# Minibinder variants against the archaeal endonuclease Vsr

The target was the DNA mismatch endonuclease Vsr from Archaea.

Target sequence: MDRISPAERSKIMSKIKAKNTKAEIILRKELWKLGIRGYRIHYNIPGKPDIAFVSKKIAIFIDGDFWHGYLWKYKGMIPPRQYWQDKIEKNMLRDQRINTELKNMGWKVIRIWEHEVLNEMATVVNKLLREIQDRSEN

Starting minibinder sequence: SDSDEVVRLFSRAIEAAKRYGNPELVELIEWVKGLHQSGGPLSGLRDGAKSLREFAVNIRDVSGIIDPIVERIIALLQEAIVTLERMIRNR

A model of the two together, with the target as the first chain:
Amino acid sequence: MDRISPAERSKIMSKIKAKNTKAEIILRKELWKLGIRGYRIHYNIPGKPDIAFVSKKIAIFIDGDFWHGYLWKYKGMIPPRQYWQDKIEKNMLRDQRINTELKNMGWKVIRIWEHEVLNEMATVVNKLLREIQDRSEN
Amino acid sequence: SDSDEVVRLFSRAIEAAKRYGNPELVELIEWVKGLHQSGGPLSGLRDGAKSLREFAVNIRDVSGIIDPIVERIIALLQEAIVTLERMIRNR
């Protein structure tokens, strides 16, 4: 017996896919440790990126491996039925639309997988530092 | 074997998810268990188990209630992750 209603389950599922607070916190702590400051959280532009360097127009999204398609498209783990596949594809299409909108507004979009933040932080930081330097030179 | 332990841990997590009453979590754990039993890639299985653990953690965080069944699901999935990591390391 499902202990929650279908409507409550849908609400929980929606909130779960919209939240990545552990990886976001870990990345922000690393940036702070390295002296990287001057970013906004959930700045009001398309997609409300997890981290935004507003003056440099760099938008950073941390994408969950399951909900944004990493497990399916890059690890070959096909979700068990159409319901899950549709939710993931909808998210991937929304991500693409947001990337295009932000690019048209002059923003550089950086999407980072959750596992990269958790397991490959040095690579993530090196990429971000390069992008910040590149936008400063322009 | 570690492979049998992973199957046992997923099966217990499925039982707990059924008692809790979240059929979506049941379905997703069954998915990863089935891929493991059919010889799926260990790194993908480990990453899948991590995503399932985060699913259960988010149920707890959204509900605002510490439910022993949800805590058991989280613990079982964490044990499966550790066992899978050991299998990856010993390859």
């Amino acid at each position: 017996m499902d202990r929650i209603s279908p409507a409550e389950r849908s609400k929980i599922m929606s909130k779960i896919k919209a939240k990545n607070t552990k990886a976001e916190i870990i990345l922000r702590k690393e940036l702070w440790k390295l002296g990287i400051r001057g970013y906004r959280i959930h700045y009001n532009i398309p997609g409300k990126p997890d981290i935004a360097f507003v003056s440099k127009k760099i938008a950073i999204f941390i994408d969950g491996d399951f909900w944004h398609g990493y497990l399916w498209k890059y690890k070959g783990m096909i979700p068990p039925r159409q319901y899950w596949q549709d939710k993931i594809e909808k998210n991937m299409l929304r991500d693409q639309r947001i990337n295009t909108e932000l690019k048209n507004m002059g923003w550089k979009v950086i999407r980072i997988w959750e596992h990269e933040v958790l397991n490959e932080m040095a690579t993530v930081v090196n990429k971000l530092l390069r992008e910040i330097q590149d936008r400063s030179e322009n | 074997s570690d492979s049998d332990e992973v199957v046992r841990l997923f099966s217990r997590a499925i039982e707990a998810a059924k008692r809790y009453g979240n059929p979506e979590l049941v379905e997703l754990i069954e998915w990863v268990k089935g891929l493991h039993q059919s010889g799926g890639p260990l790194s993908g299985l480990r990453d899948g188990a991590k995503s399932l653990r985060e699913f259960a953690v988010n149920i707890r965080d959204v509900s605002g209630i510490i439910d022993p069944i949800v805590e058991r699901i989280i613990a079982l999935l964490q044990e499966a992750i550790v066992t899978l990591e050991r299998m990856i390391r010993n390859r």

All structures and binding outcomes described here were predicted by computation, and none was measured.

## Trial 1: E24Y and S43Q

In the starting design, which served as the first reference, E24 on binder helix 2 formed a salt bridge with target R9, hydrogen-bonded to Y83 and lay against M13 and W84. S43, on helix 3, hydrogen-bonded to target K75. Together, E24Y and S43Q were predicted to be neutral, and neither was kept.

The tyrosine rested against target R9, R81 and Y83, while the glutamine met H115 and L118 and hydrogen-bonded to N119. Binder R46 also gained a salt bridge with target E114. The new contacts may simply have offset those lost.

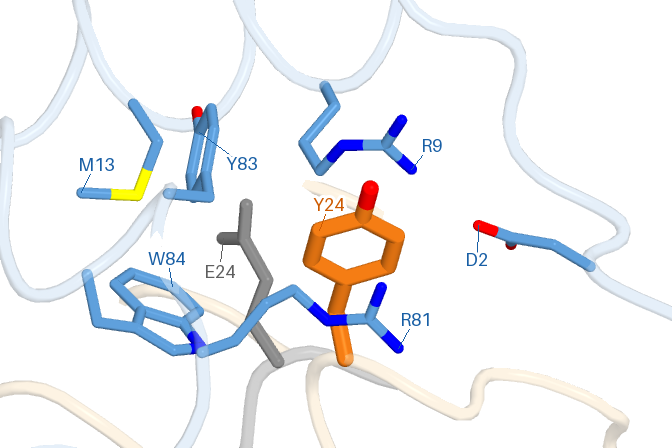
E24Y near target R9, R81, Y83 and W84, with the old side chain in gray, the new one in orange and target residues in blue. Each close-up shows one of several predicted models, with close polar atoms joined by dashes; the text counts only contacts that most of the models share.

## Trial 2: E27Y and L28W

These substitutions put aromatic rings at adjacent positions on helix 2. Binder E27 had lain against target P80, paired with R81 and hydrogen-bonded to W84, while binder L28 touched target F66 and W84.

The variant ranked lower than the reference and could not be placed reliably on the target. Losing the carboxylate beside R81 or crowding the target's aromatic rings could each have contributed.

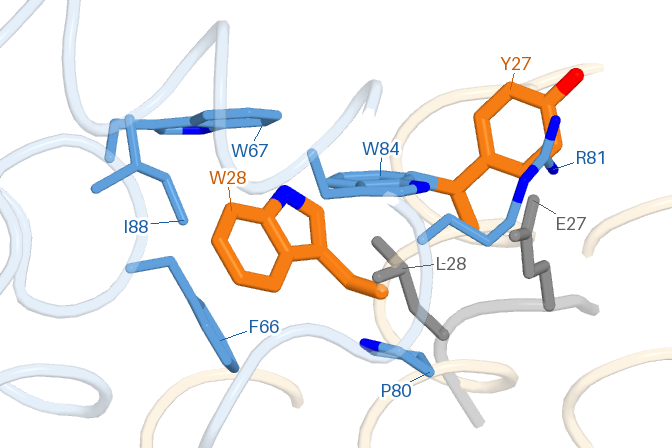
L28W and E27Y beside target F66, W67, P80, R81 and W84.

## Trial 3: L28F and E54K

L28F enlarged the leucine facing target F66 and W84, and E54K reversed the charge of a helix 3 residue with no consistent target contact. The pair was predicted to diminish binding.

No dependable model of the complex emerged. A rigid ring may fit this spot less well than leucine, although the charge reversal could not be excluded as the cause.

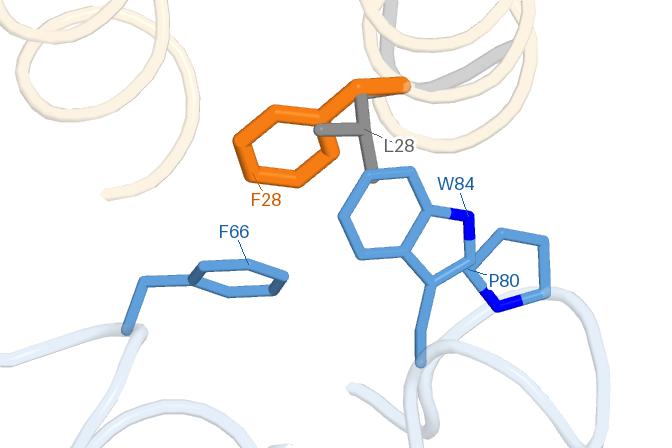
L28F superimposed on the earlier design's pose, with target F66, P80 and W84.

## Trial 4: Y20E and E27M

Y20E replaced the helix 1 tyrosine that leaned on target R3, and E27M removed the acid that engaged target R81 and W84. This combination was expected to reduce affinity.

Its binding geometry was uncertain. Methionine has roughly the reach of glutamate but cannot form a salt bridge, so length alone may not suffice at position 27. The missing tyrosine ring may also have mattered.

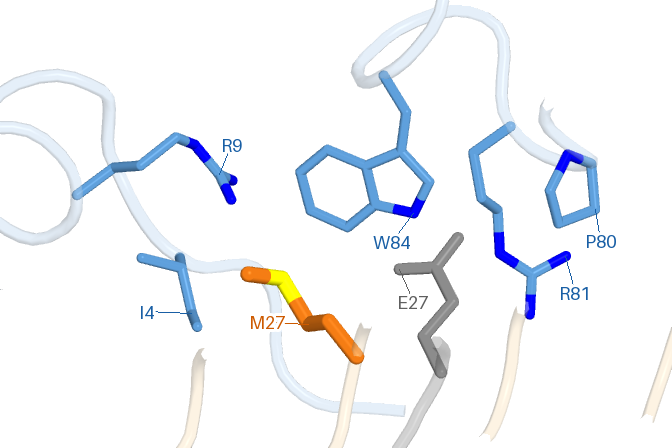
E27M with target P80, R81 and W84.

## Trial 5: E27Q and G44F

E27Q turned the acidic partner of target R81 into an amide, while G44F added a ring where helix 3 only grazed target K75 and M77. The design ranked lower.

The prediction did not settle on an orientation. Glutamine preserves shape and hydrogen bonding, which would point to a need for charge, but a phenylalanine in place of glycine could equally have obstructed the approach.

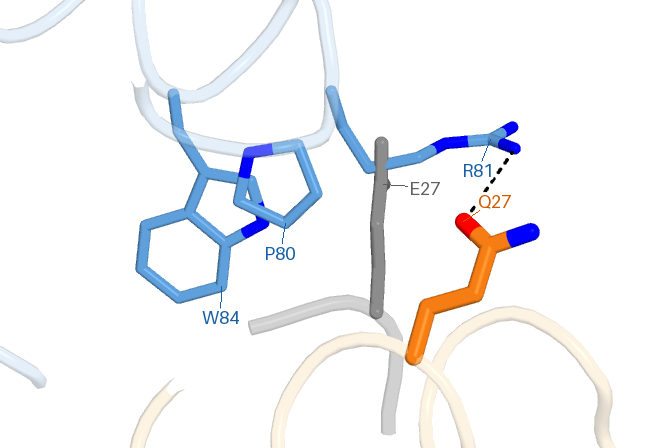
E27Q next to target P80, R81 and W84.

## Trial 6: E24P, K50Q and N58Y

Binder E24, the partner of target R9, became proline. On helix 3, K50Q altered a residue that scarcely reached target N119, and N58Y one that rested on target I16. The set was predicted to be deleterious.

Its contacts could not be assigned with confidence. Proline removes the polar side chain and constrains the backbone near the start of helix 2, offering one possible explanation.

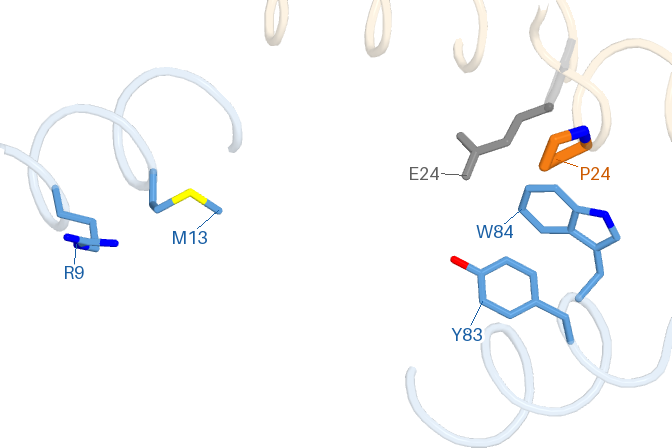
E24P among target R9, M13, Y83 and W84.

## Trial 7: W31I and V62W

W31I shrank a helix 2 residue that spread across target F66 and the M77–P80 loop and hydrogen-bonded to the I78 backbone. V62W enlarged a helix 3 residue touching target I12 and K15. Predicted binding diminished sharply.

No convincing docked arrangement remained. Isoleucine has neither the broad face nor the NH of an indole, so it probably could not hold the loop in the same way. The added bulk at position 62 may have compounded this.

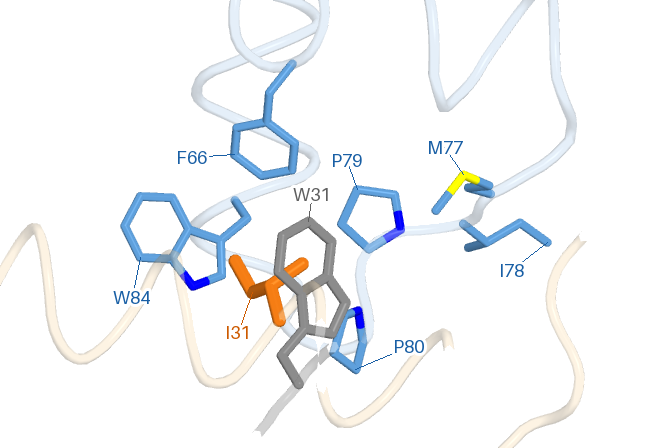
W31I against target F66, M77, I78, P79 and P80.

## Trial 8: L28G and W31Q

Both substitutions removed hydrophobic side chains from helix 2: the leucine against target F66 and W84, and the tryptophan against the target's M77–P80 loop. The variant ranked below the reference.

Its placement was unresolved. Much of the nonpolar surface of this helix was gone, and glycine may also have loosened the helix itself.

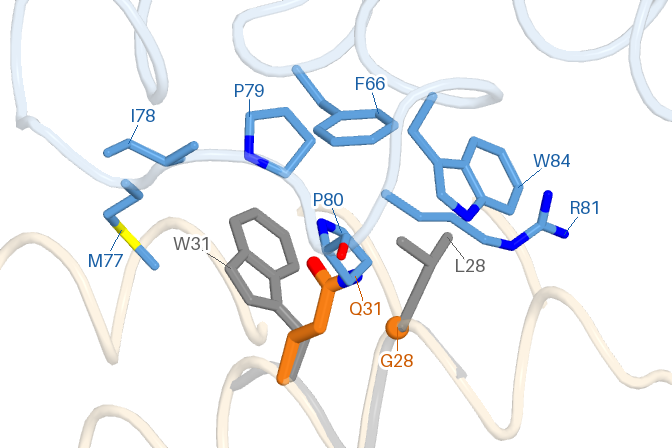
W31Q and L28G laid onto the earlier design's pose, near target F66, M77, I78, P80 and W84.

## Trial 9: E24L and V62Y

E24L put a hydrocarbon where glutamate had bonded to target R9 and Y83, and V62Y replaced the valine beside target I12 and K15. Affinity was expected to fall.

The modelled complex was too uncertain to interpret. Leucine offers nothing to the polar groups around position 24, and tyrosine may have been too large for the valine's site.

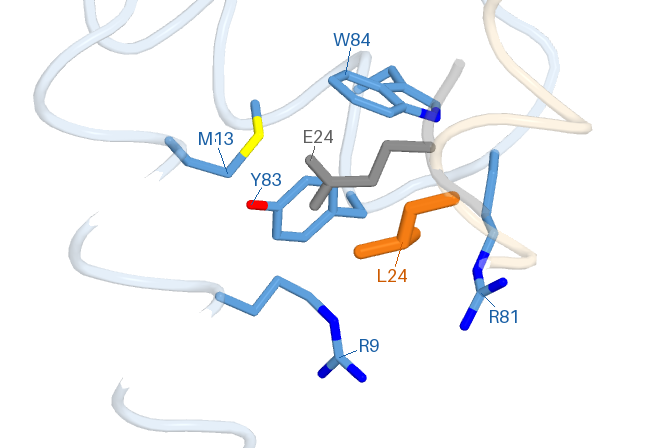
E24L with target R9, M13, Y83 and W84.

## Trial 10: Y20W, E27W and W31I

Tryptophans replaced binder Y20, which touched target R3, and binder E27, which paired with target R81. Meanwhile, W31I removed the indole lying on the target's M77–P80 loop. This design ranked far lower.

It had no well-defined position on the target. Tryptophans elsewhere apparently could not make up for the one lost, and they may have carried costs of their own.

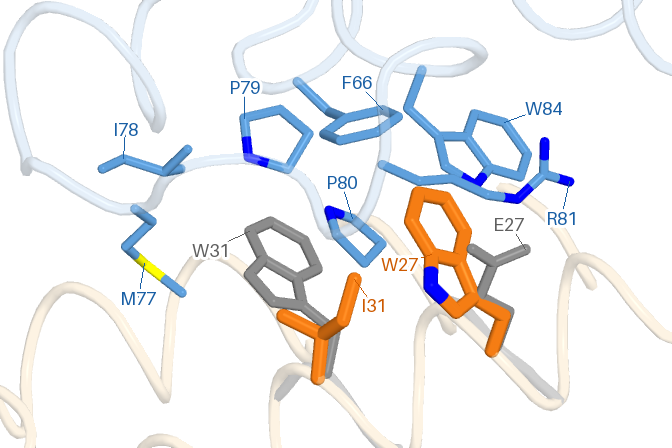
W31I and E27W overlaid on the earlier design's pose, with target F66, M77, I78, R81 and W84.

## Trial 11: G21E and E24L

G21E gave a side chain to a loop glycine that brushed target M1, D2 and R3, and E24L again removed the acid facing target R9. The substitutions were predicted to diminish binding.

No trustworthy contacts could be read. Leucine at position 24 had now ranked lower with different companions, which suggested, without proving, that it suited this partly polar site poorly.

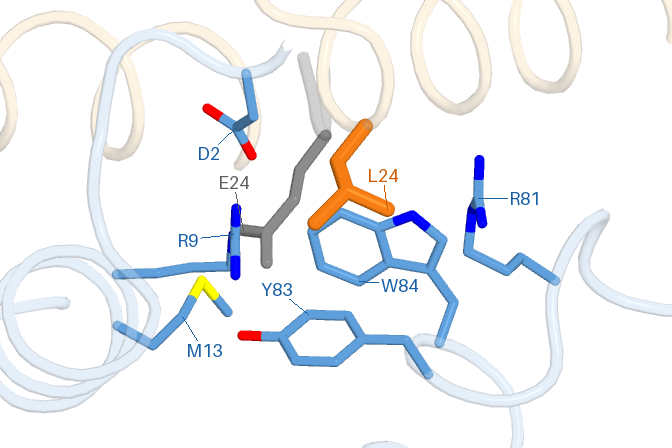
E24L near target D2, R9, M13, Y83 and W84.

## Trial 12: E24D and G40H

E24D shortened the acid that contacted target R9, M13, Y83 and W84. G40H changed a loop glycine with no lasting target contact. The pair was predicted to boost binding greatly, and this variant became the reference.

Binder H40 hydrogen-bonded to the backbone of target K75 and lay against M77, whereas binder D24 kept only the contact with target W84. The histidine seemed the likelier source of the gain, since its ring offered both packing and a polar bond, but neither substitution was tested alone.

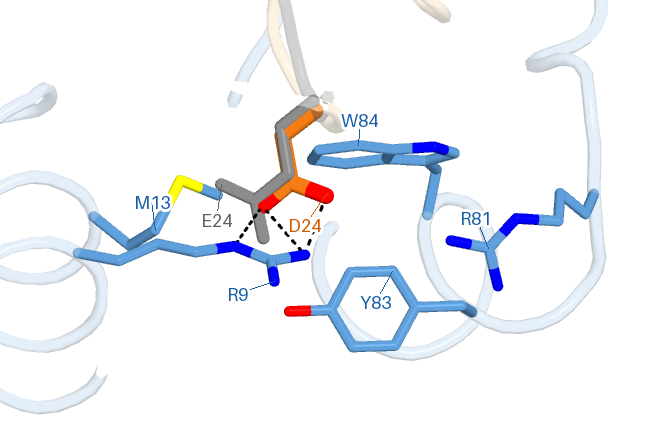
E24D beside target R9, M13, Y83 and W84.

## Trial 13: R19P and E54D

In the new reference, R19 on helix 1 made only glancing contact with target M1, and binder E54 sat near the like charge of target E114. R19P and E54D left the ranking essentially unchanged and were not carried forward.

The proline just brushed target R3, and the aspartate remained close to E114. Shortening the acid presumably did little to relieve the repulsion.

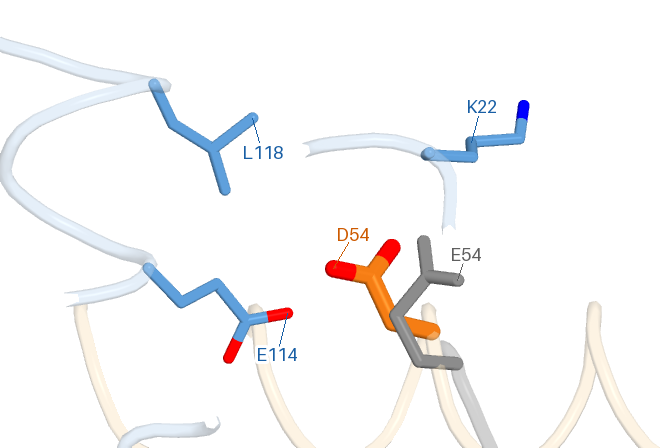
E54D with target K22, E114 and L118.

## Trial 14: L35F and S51D

L35F enlarged the helix 2 leucine resting on target M77. S51D placed a charge on helix 3, where serine had lightly touched target D65, F66, L71 and E114. The combination was predicted to be strongly deleterious.

The binder could no longer be positioned with confidence. A carboxylate near D65 and E114 would probably be repelled, and the phenylalanine may also have crowded M77.

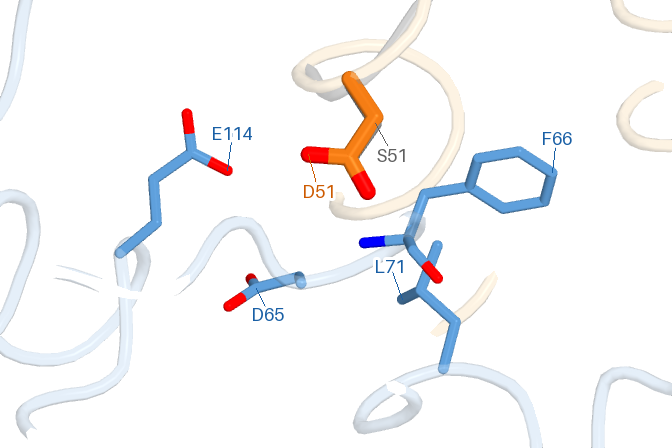
S51D mapped onto the earlier design's pose, among target D65, F66, L71 and E114.

## Trial 15: D24W and W31V

D24W replaced the small acid touching target W84, and W31V cut back the tryptophan that covered the target's M77–P80 loop. A large reduction in affinity was expected.

The prediction gave no reliable binding mode. Like isoleucine, valine can neither span the loop nor donate a hydrogen bond to the I78 backbone, although the bulky residue at position 24 may have shared responsibility.

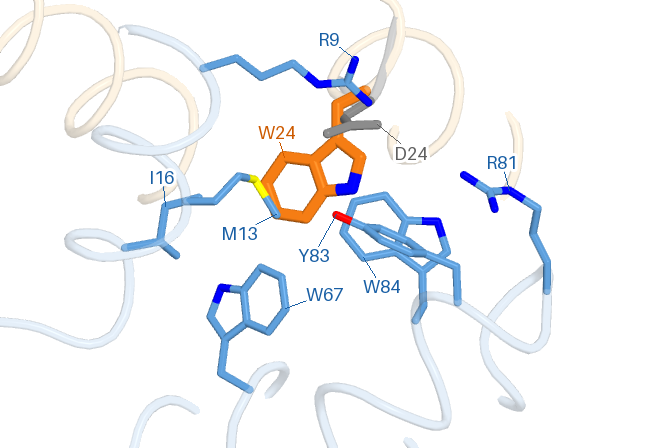
D24W placed on the earlier design's pose, with target R9, M13, W67, Y83 and W84.

## Trial 16: D24E, S51I and E54R

D24E restored the longer acid beside target W84. S51I replaced the serine that skimmed target D65, F66, L71 and E114, and E54R reversed the charge next to E114. The variant ranked higher and became the reference.

Binder E24 regained its salt bridge with target R9 and its contact with M13. The isoleucine settled against target D65, F66 and L71, while the arginine formed salt bridges with D65 and E114 and touched L118. Nearby, binder W31 traded target F66 for L71, and binder D47 met target Y70. Filling a loosely packed site and turning repulsion into attraction both plausibly helped, though the contributions of the three substitutions could not be separated.

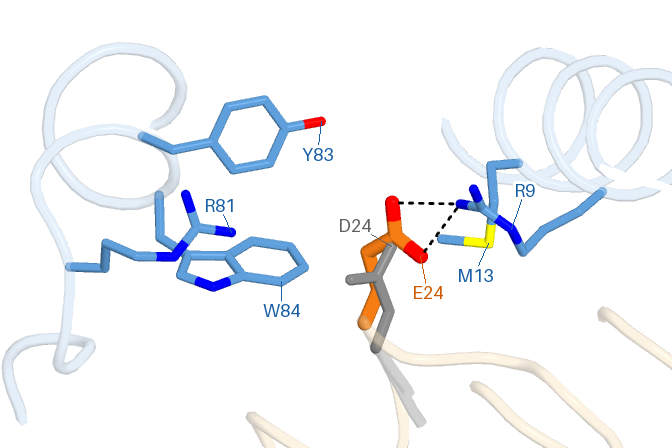
D24E among target R9, M13, Y83 and W84.

## Trial 17: N22V, P23E and H40K

N22V changed a loop residue in marginal contact with target R9 and M13, and P23E replaced the helix 2 proline lying against R9. H40K exchanged the histidine that engaged target K75 and M77. These substitutions were expected to reduce affinity and were not kept.

The valine reached target I4, but the glutamate hardly met R9 and the lysine found no stable partner. Binder Y20 shifted its backbone hydrogen bond from target R3 to I4, and binder D61 and D67 lost their salt bridges to target K22 and R3, respectively. Losses at several sites probably outweighed the added packing.

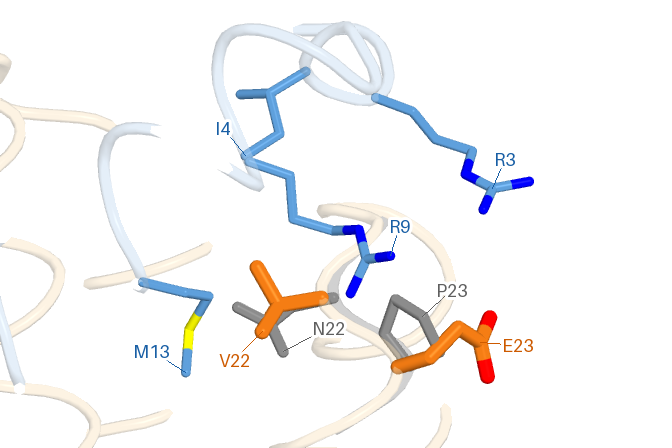
N22V and P23E near target R3, I4, R9 and M13.

## Trial 18: G21E, H40Y and I59L

G21E altered the glycine that now grazed target D2, I4 and R9. H40Y changed the ring beside target K75 and M77, and I59L reshaped a helix 3 residue resting on target I12 and I16. The design ranked lower, so the reference stood.

The tyrosine still touched M77 but hydrogen-bonded to the backbone of target G76, and the leucine kept the isoleucine's partners. Binder E21 gained a salt bridge with R9 while binder E24 lost its own, suggesting that the acids competed. Binder Y20 also lost its backbone hydrogen bond to target R3, and binder I69 its packing there, which may help explain the drop.

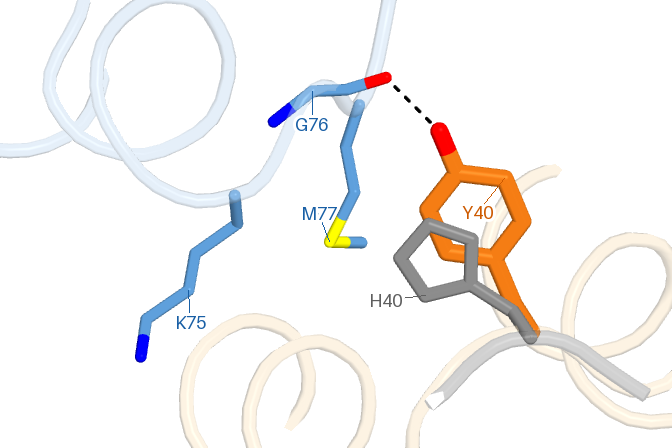
H40Y beside target K75, G76 and M77.

## The best design and what the predictions favored

The best design came from trial 16. It ranked far higher than the start and differed from it by G40H, S51I and E54R, with position 24 back at glutamate.

Final sequence: SDSDEVVRLFSRAIEAAKRYGNPELVELIEWVKGLHQSGHPLSGLRDGAKILRRFAVNIRDVSGIIDPIVERIIALLQEAIVTLERMIRNR

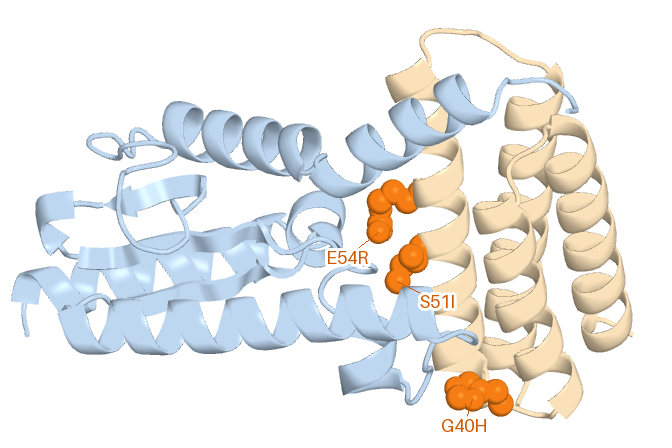
The whole final complex, with the target in pale blue, the binder in pale orange and side chains that differ from the start as orange spheres.

Because substitutions always came in groups, preferences at single positions remained inferences. On helix 2, the predictions favored tryptophan at 31 to cover the target's M77–P80 loop and bond to its backbone, flanked by leucines at 28 and 35. They also favored glutamate at 27, facing target R81 and W84. Position 24 was more permissive: glutamate paired with target R9, but aspartate and tyrosine appeared in variants that held or improved their rank without that salt bridge.

Beyond this helix, the favored design had histidine at 40 against target K75 and M77, a branched hydrophobic residue at 51 against F66 and L71, and a long positive side chain at 54 reaching D65 and E114. Binder F55, N58, I59 and V62 covered the target helix bearing I12, M13 and I16. At the edges, binder Y20, D67 and I69 held target R3, while binder D47 and D61 paired with target K75 and K22.

The predictions disfavored variants that replaced binder W31, removed the charge at 27, put an aromatic residue or glycine at 28, or placed leucine, proline or tryptophan at 24. The same held for variants with large rings at 35 or 62, an extra acid at 21, or an acid at 51 beside the target's own carboxylates.